# Redesigning a minibinder for a DUF3237 family protein

The target is a DUF3237 family protein from Pseudomonadota.

Target sequence: MNDVGVFRWLVVSAMTCTLWVSSALARAEGWDMEPRDPPGYELVMQLVVTCTEPETMGGSSDKSKDGIRDEIWPIVGGKFVGKGIRGTVVPGGGDFPVVRPDGVVVVDALYRLKTDDGVTIIIHNKGLAYESQPEVEKYRLVPEFIAPQGKYDWLNKHVFVSTLVWPVPESMKVTHKLNENDRLIEVYKVL

Starting binder: MRLTEKRRKAFWTFSLMMERNGGKFDPVSDEELKKLAKKLGMDYEDVKWIYEVFRKHFFKPVN

The predicted pose of the binder on its target:
């Protein structure tokens, strides 16, 4: 060596041996979990969805026959923007969450979007809300779209994931009287 | 089908009626509510409650 060259060679050799031994041990009990095709994510749409106050089945949760609290959150409007797409949230949809006994919330939202050029798209957004750290609730959802054939049918041809952000950032708030019930839905295309 | 999915389907039926009627939600007869309840395998009173929730938030007279 110069001493630097020998040191670098020895470090590479030790690292190579360590990786080889680790692979052999994992092989004896299974295989190494090395990613082969890890997914990526691209933000493609943001929706500000306006809900009313929730409605509880039968006026109280005591009407729940399966011991699960059922709510309806009617959706009364909103706006969305995305890559090559923008418009409004059509009133008449809702979120139909189920709060499980373990505290996990099953999200189940179904509503329509109307693009500025007059195309109606259905979105059905399901997934889980859960506490990931103390006082931090996470929403991890899988929206499915039904778009007509044409310029928006790319929504039918990909897997998407979404998050839910509350409160909505001030710069994104709709001027609707129910803005404290606004929810920001961010839609990511899985790559 | 779980009861929560049946409730969503009932609510969505009213949403479709409103969409097909230019965004206007007209009253639905008790007879039609009973037919819907039978179709979805739900108690009529549950469908009636969902109908009243929908009316509360989306019935607007006129325009």

All structures and binding effects described here are computed, not measured.

## 1. Positions 15, 46 and 53

This variant carries S to A at position 15, D to P at 46 and V to W at 53, and is predicted to fall far short of the reference, our best design so far (here, the starting binder).

No reliable pose emerges. In the reference, binder S15 hydrogen-bonds to the target's R112 and G92 backbone, while D46 and V53 rest against target M57 and E55. Alanine cannot make those side-chain bonds, proline may disturb helix 3, and tryptophan may be too bulky.

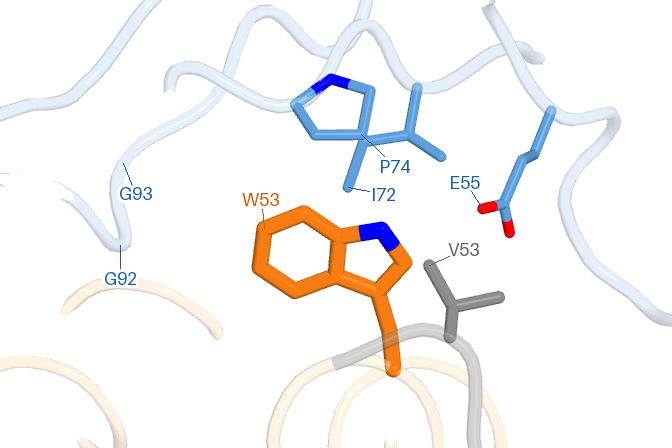
V to W at position 53 near target E55, I72 and P74, with the old side chain gray, the new one orange and target residues blue. Dashes in these pictures mark polar contacts in a single prediction; the description keeps to bonds found in a majority of the models.

## 2. Positions 8, 16 and 19

With R to P at position 8, L to F at 16 and E to N at 19, the binder should bind much less tightly than the reference.

Binder R8 lies against target F96 and L110 and forms a salt bridge with D108. Proline keeps only the F96 contact and may also distort helix 1. The other replacements change little around target R112, although N19 removes a complementary negative charge.

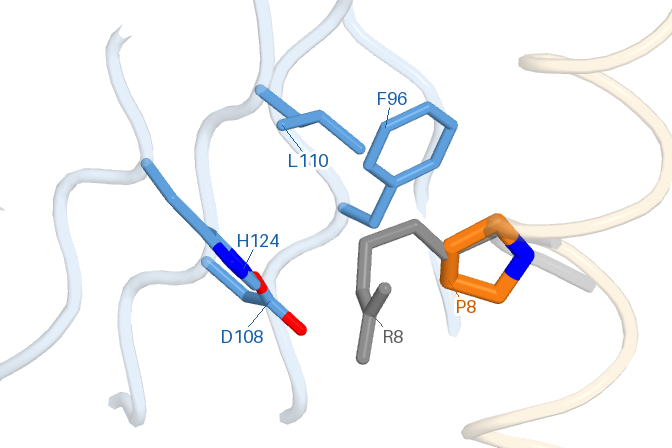
R to P at position 8, with target F96, D108, L110 and H124.

## 3. Positions 49, 50 and 57

Relative to the reference, W to K at position 49, I to V at 50 and H to Y at 57 together seem to favor complex formation in the model.

Binder W49 spreads across target E55, T56, M57 and I72, whereas lysine concentrates on M57 and hydrogen-bonds to its backbone. V50 settles against target I72, which I50 only grazes. Y57 preserves the histidine's contacts with target T52 and P74 and its hydrogen bond to E55, adding packing against E55. These gains may outweigh the lost tryptophan surface. This variant becomes the reference.

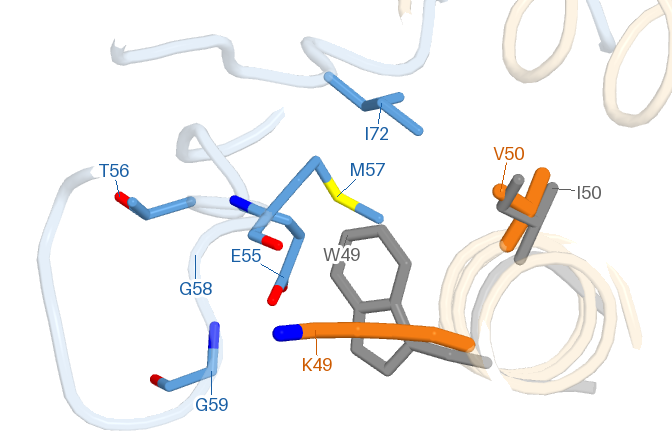
W to K at position 49 and I to V at 50, with target E55, T56, M57 and I72.

## 4. Positions 3, 11, 19 and 50

What L to Y at position 3, F to K at 11, E to M at 19 and V to A at 50 do, basically, is sharply reduce predicted binding.

The model finds no dependable pose. In the reference, binder F11 occupies a largely nonpolar patch of target I72, P74, G93 and F96, probably a poor home for charged lysine. Alanine at 50 also offers less to target I72.

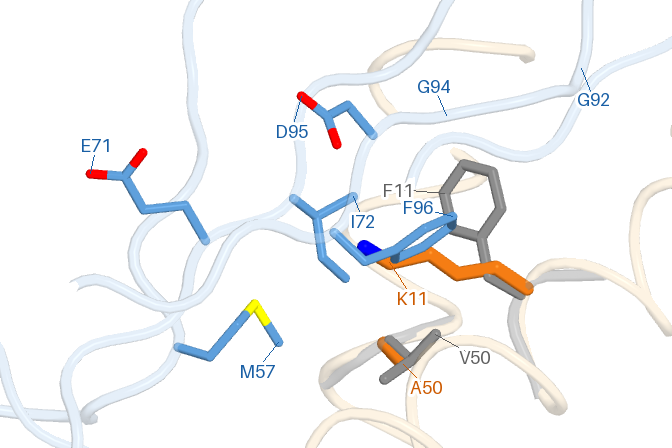
F to K at position 11 and V to A at 50, laid onto the reference pose near target M57, I72 and F96.

## 5. Positions 8, 19 and 54

Here the binder carries R to F at position 8, E to W at 19 and F to Y at 54, and is predicted to badly underperform the reference.

The pose is too uncertain to interpret. Phenylalanine cannot reproduce binder R8's salt bridge with target D108, tryptophan removes the acid beside target R112, and tyrosine adds a hydroxyl to a ring that sits against target G92. Any of these could matter.

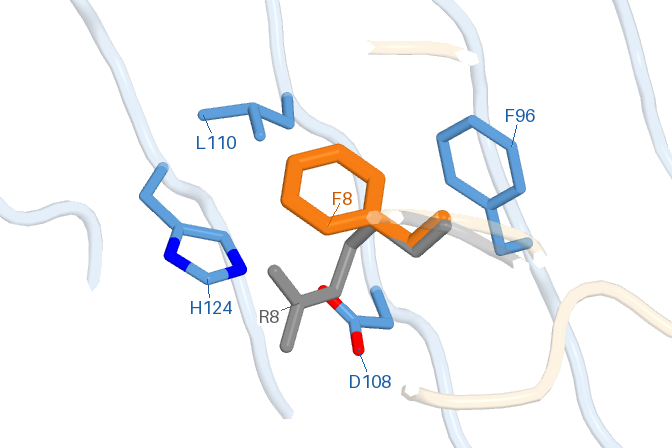
R to F at position 8, laid onto the reference pose beside target F96, D108, L110 and H124.

## 6. Positions 7, 50, 54 and 57

The variant with R to A at position 7, V to A at 50, F to L at 54 and Y to R at 57 should bind far less tightly than the reference.

Again, no trustworthy pose appears. The replacements remove the arginine paired with target D70, shrink the side chains facing target I72 and G92, and take away the ring lying on target T52, E55 and P74. The losses may simply add up.

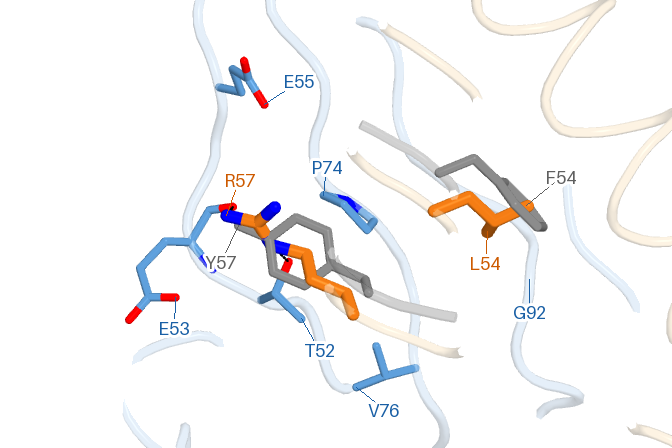
Y to R at position 57 and F to L at 54, with target T52, E55, P74 and G92.

## 7. Positions 15, 16 and 56

Relative to the reference, S to N at position 15, L to V at 16 and K to I at 56 are predicted to disfavor complex formation.

Binder N15 keeps serine's hydrogen bonds to target G92 and R112, and position 16 still only brushes R112. The clearest change is at 56, where isoleucine gives up the salt bridge to target E55. That plausibly contributes, though its effect is not isolated.

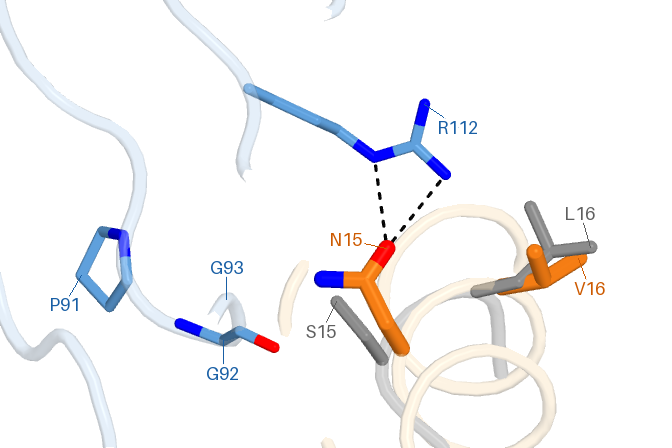
S to N at position 15 and L to V at 16, with target P91, G92, G93 and R112.

## 8. Positions 3, 18, 19 and 54

Together, L to Q at position 3, M to Q at 18, E to R at 19 and F to M at 54 greatly reduce modelled binding.

Binder R19 puts a positive charge near target R112 and K114, where repulsion is likely. Nonpolar contact thins too: Q3 leaves target K65, Q18 loses a faint contact with P91 and G92, and M54 hardly reaches G92. Binder F11 and V50 also slip off target P74 and I72, respectively.

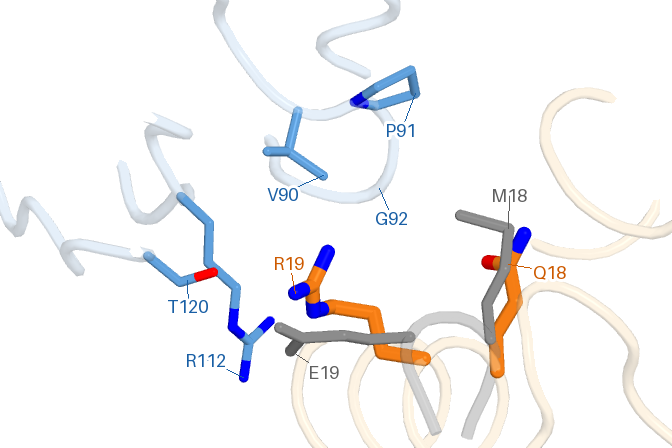
E to R at position 19 and M to Q at 18, with target P91, G92 and R112.

## 9. Positions 4, 17, 58 and 61

This binder, carrying T to S at position 4, M to K at 17, F to I at 58 and P to V at 61, is predicted to outperform the reference.

Binder F58 covers target P74, I75, V76, P91 and G92. Isoleucine keeps only G92, but V61 now takes up V76 and P91, where proline has no lasting contact. S4 touches the target more lightly than threonine, and position 17 stays clear of it. Binder R8 adds packing against target D108 and H124, and S15 against G92. Sharing the nonpolar patch along helix 3 may let the whole binder seat better. This is the new reference.

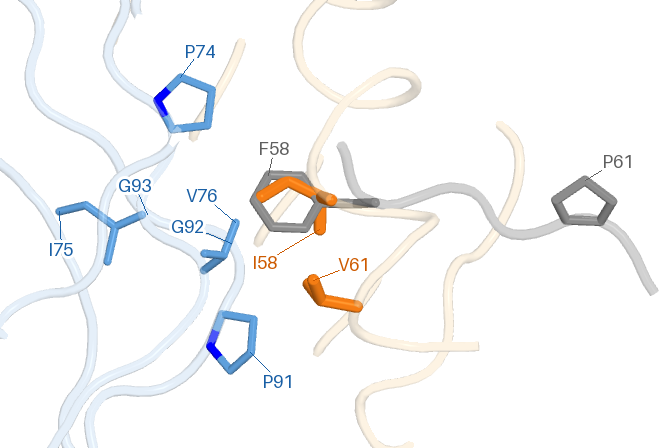
F to I at position 58 and P to V at 61, with target P74, V76, P91 and G92.

## 10. Positions 12, 50 and 57

With W to F at position 12, V to I at 50 and Y to N at 57, the binder should bind less tightly than the reference.

Binder W12 spans target L110, Y111, R112 and I122, while phenylalanine reaches only L110 and R112. I50 shifts from target I72 to M57. N57 hydrogen-bonds to target T52 but loses tyrosine's bonds to E53 and E55. The shorter reach at 12 and 57 probably costs useful contact.

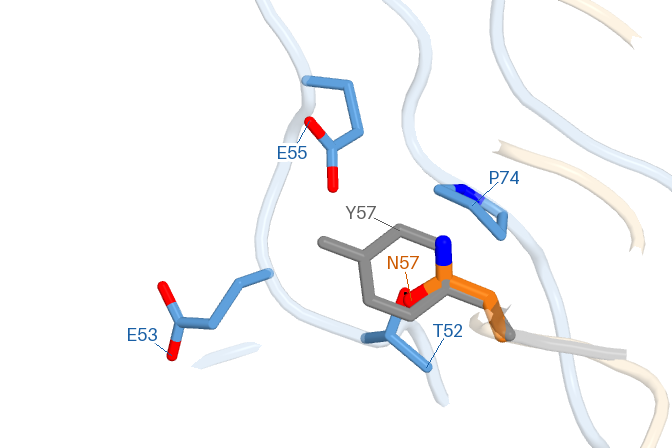
Y to N at position 57, with target T52, E53, E55 and P74.

## 11. Positions 7, 54, 56 and 62

Relative to the reference, R to K at position 7, F to R at 54, K to R at 56 and V to F at 62 strongly disfavor the predicted complex.

Binder K7 and R56 preserve the salt bridges to target D70 and E55, though K7 trades backbone bonds at target M57 and G58 for ones at E71 and P97. R54 scarcely meets target G92, and F62 leaves P91. Binder S15 and E19 also lose their contacts with target R112. Conserving charges apparently cannot offset these changes.

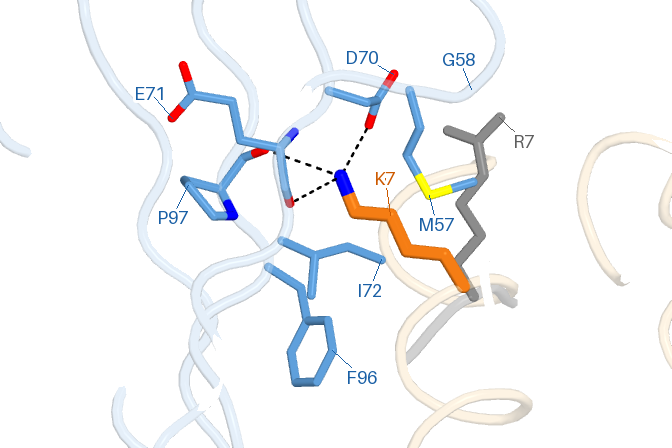
R to K at position 7, with target M57, G58, D70, E71 and P97.

## 12. Positions 4, 12, 15 and 19

The net effect of S to N at position 4, W to M at 12, S to Q at 15 and E to T at 19 is weaker predicted binding.

Binder N4 gains hydrogen bonds to the backbone of target E71, F96 and P97, and T19 bonds to R112. But M12 covers only target G93 and L110, and Q15 swaps serine's bonds to G92 and R112 for one to the P91 backbone. The new polar contacts seem insufficient compensation.

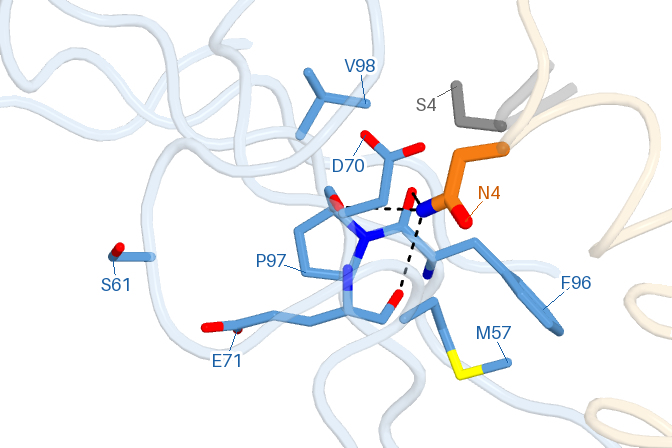
S to N at position 4, with target D70, E71, F96 and P97.

## 13. Positions 7, 11, 18 and 47

Carrying R to Y at position 7, F to W at 11, M to V at 18 and V to A at 47, this binder roughly matches the reference in predicted binding.

Binder W11 retains phenylalanine's contacts and adds hydrogen bonds to the backbone of target G92 and G93. Y7 loses the salt bridge to target D70 but still lies against it and M57, and bonds to the G58 backbone. Positions 18 and 47 have little or no contact. Gains and losses may cancel, and the reference stays.

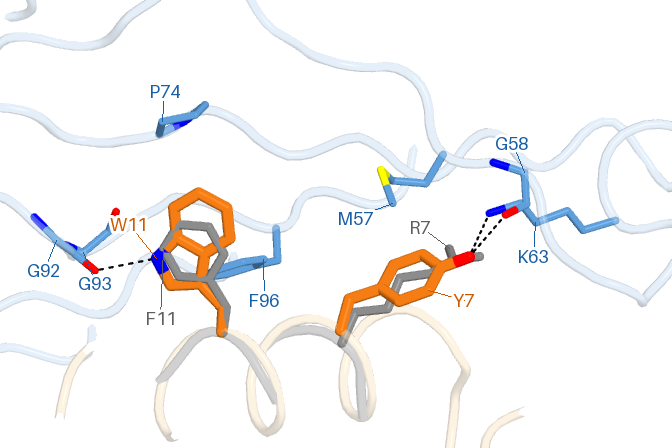
F to W at position 11 and R to Y at 7, with target M57, G58, G92, G93 and F96.

## 14. Positions 7, 19 and 61

The variant with R to Y at position 7, E to K at 19 and V to L at 61 should bind less tightly than the reference.

This time binder Y7 touches target M57 and D70 with neither a salt bridge nor a backbone bond. K19 brings a like charge close to target R112, while L61 keeps valine's contacts. Since Y7 is tolerated in variant 13, the charge reversal is a reasonable suspect, although the absence of W11 could also matter.

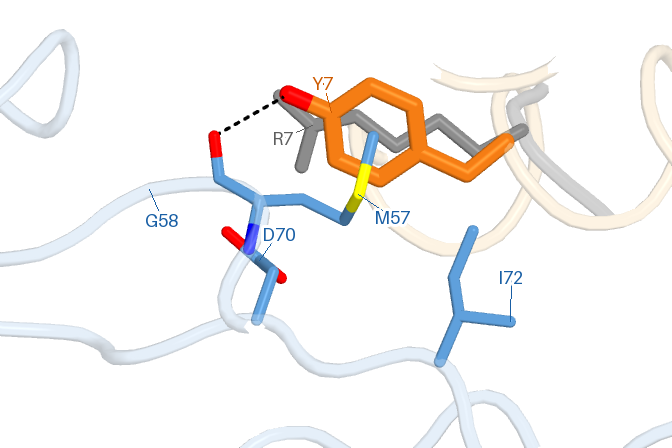
R to Y at position 7, with target M57, G58, D70 and I72.

## 15. Positions 7, 12 and 49

Relative to the reference, R to D at position 7, W to M at 12 and K to T at 49 seem to heavily disfavor complex formation in the model.

Binder D7 still touches target M57 but loses arginine's backbone bonds and cannot pair with acidic D70. M12 abandons tryptophan's whole patch and meets only target G93. T49 keeps the contact with target M57, so the trouble more likely lies in helix 1.

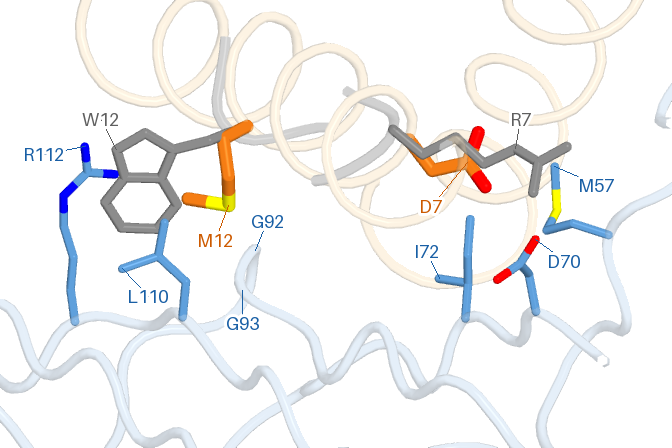
W to M at position 12 and R to D at 7, with target M57, D70, G93, L110 and R112.

## 16. Positions 2, 4, 7 and 11

What R to Y at position 2, S to K at 4, R to K at 7 and F to V at 11 do is cut predicted binding substantially.

Binder Y2 makes no stable contact, but K4 gains a salt bridge to target D108 and K7 keeps the one to D70. V11 reaches only target F96, losing I72, P74 and G93, and binder S15 comes away from target G92. Salt bridges seem a poor substitute for the aromatic ring.

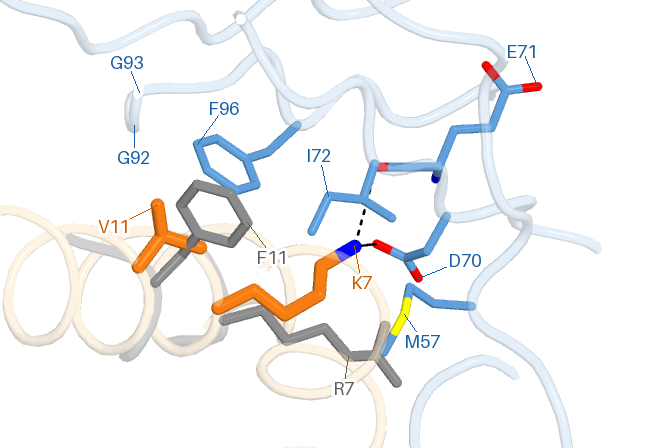
R to K at position 7 and F to V at 11, with target D70, I72, G93 and F96.

## 17. Positions 3, 8, 19 and 57

This binder carries L to V at position 3, R to L at 8, E to N at 19 and Y to Q at 57, and is predicted to underperform the reference.

Position 3 remains peripheral. Binder L8 keeps much of arginine's packing but loses target H124 and the D108 salt bridge, while N19 meets target R112 without a complementary charge. Q57 bonds to target T52 instead of E53 and E55, and binder K56 loses its bridge to E55. The weakened polar network probably explains the drop.

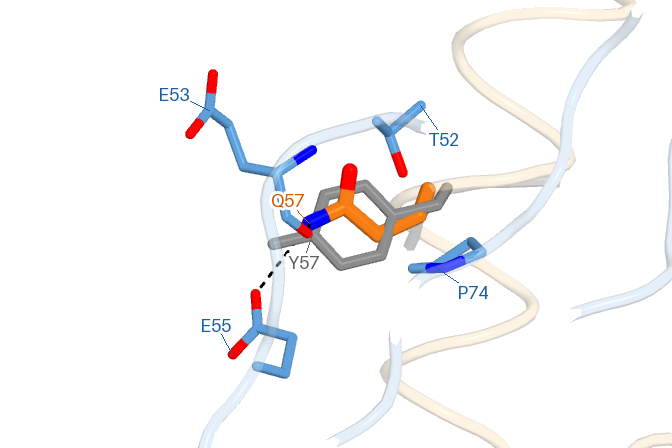
Y to Q at position 57, with target T52, E53, E55 and P74.

## What this target wants from a binder

The best design is variant 9, which also carries the replacements from variant 3. It is predicted to bind better than the starting binder, with a confidently modelled interface.

Final binder: MRLSEKRRKAFWTFSLKMERNGGKFDPVSDEELKKLAKKLGMDYEDVKKVYEVFRKYIFKVVN

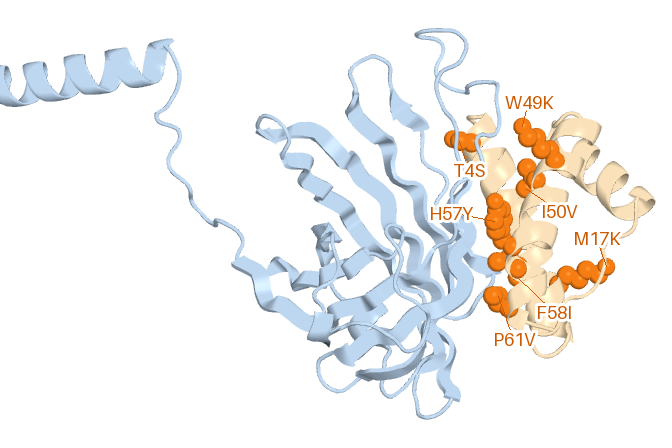
The final complex, with the target pale blue, the binder pale orange and side chains that differ from the start as orange spheres.

Because replacements come in groups, preferences at single positions are inferences. On binder helix 1, the predictions favor an aromatic residue at 11 (F, or possibly W) over target I72, P74, G93 and F96, and tryptophan at 12 across target L110, Y111, R112 and I122. Around that core, binder R8 pairs with target D108, small polar S15 bonds to target G92 and R112, and acidic E19 sits beside R112. Binder R7 suits target D70 and the nearby backbone, though tyrosine is tolerated in one combination.

On helix 3, the predictions favor binder Y57 against target T52, E53, E55 and P74, with K56 pairing with E55 and K49 resting on M57. Nonpolar side chains do the rest: binder V50 and V53 at target I72, F54 and I58 at G92, and V61 and V62 near P91.

The predictions argue against shrinking the aromatics at 11, 12, 54 or 57, placing positive charge at 19 or negative charge at 7, and putting proline at 8 or 46. Extra hydrogen bonds or salt bridges at position 4 are not predicted to rescue a design that gives up its aromatic core.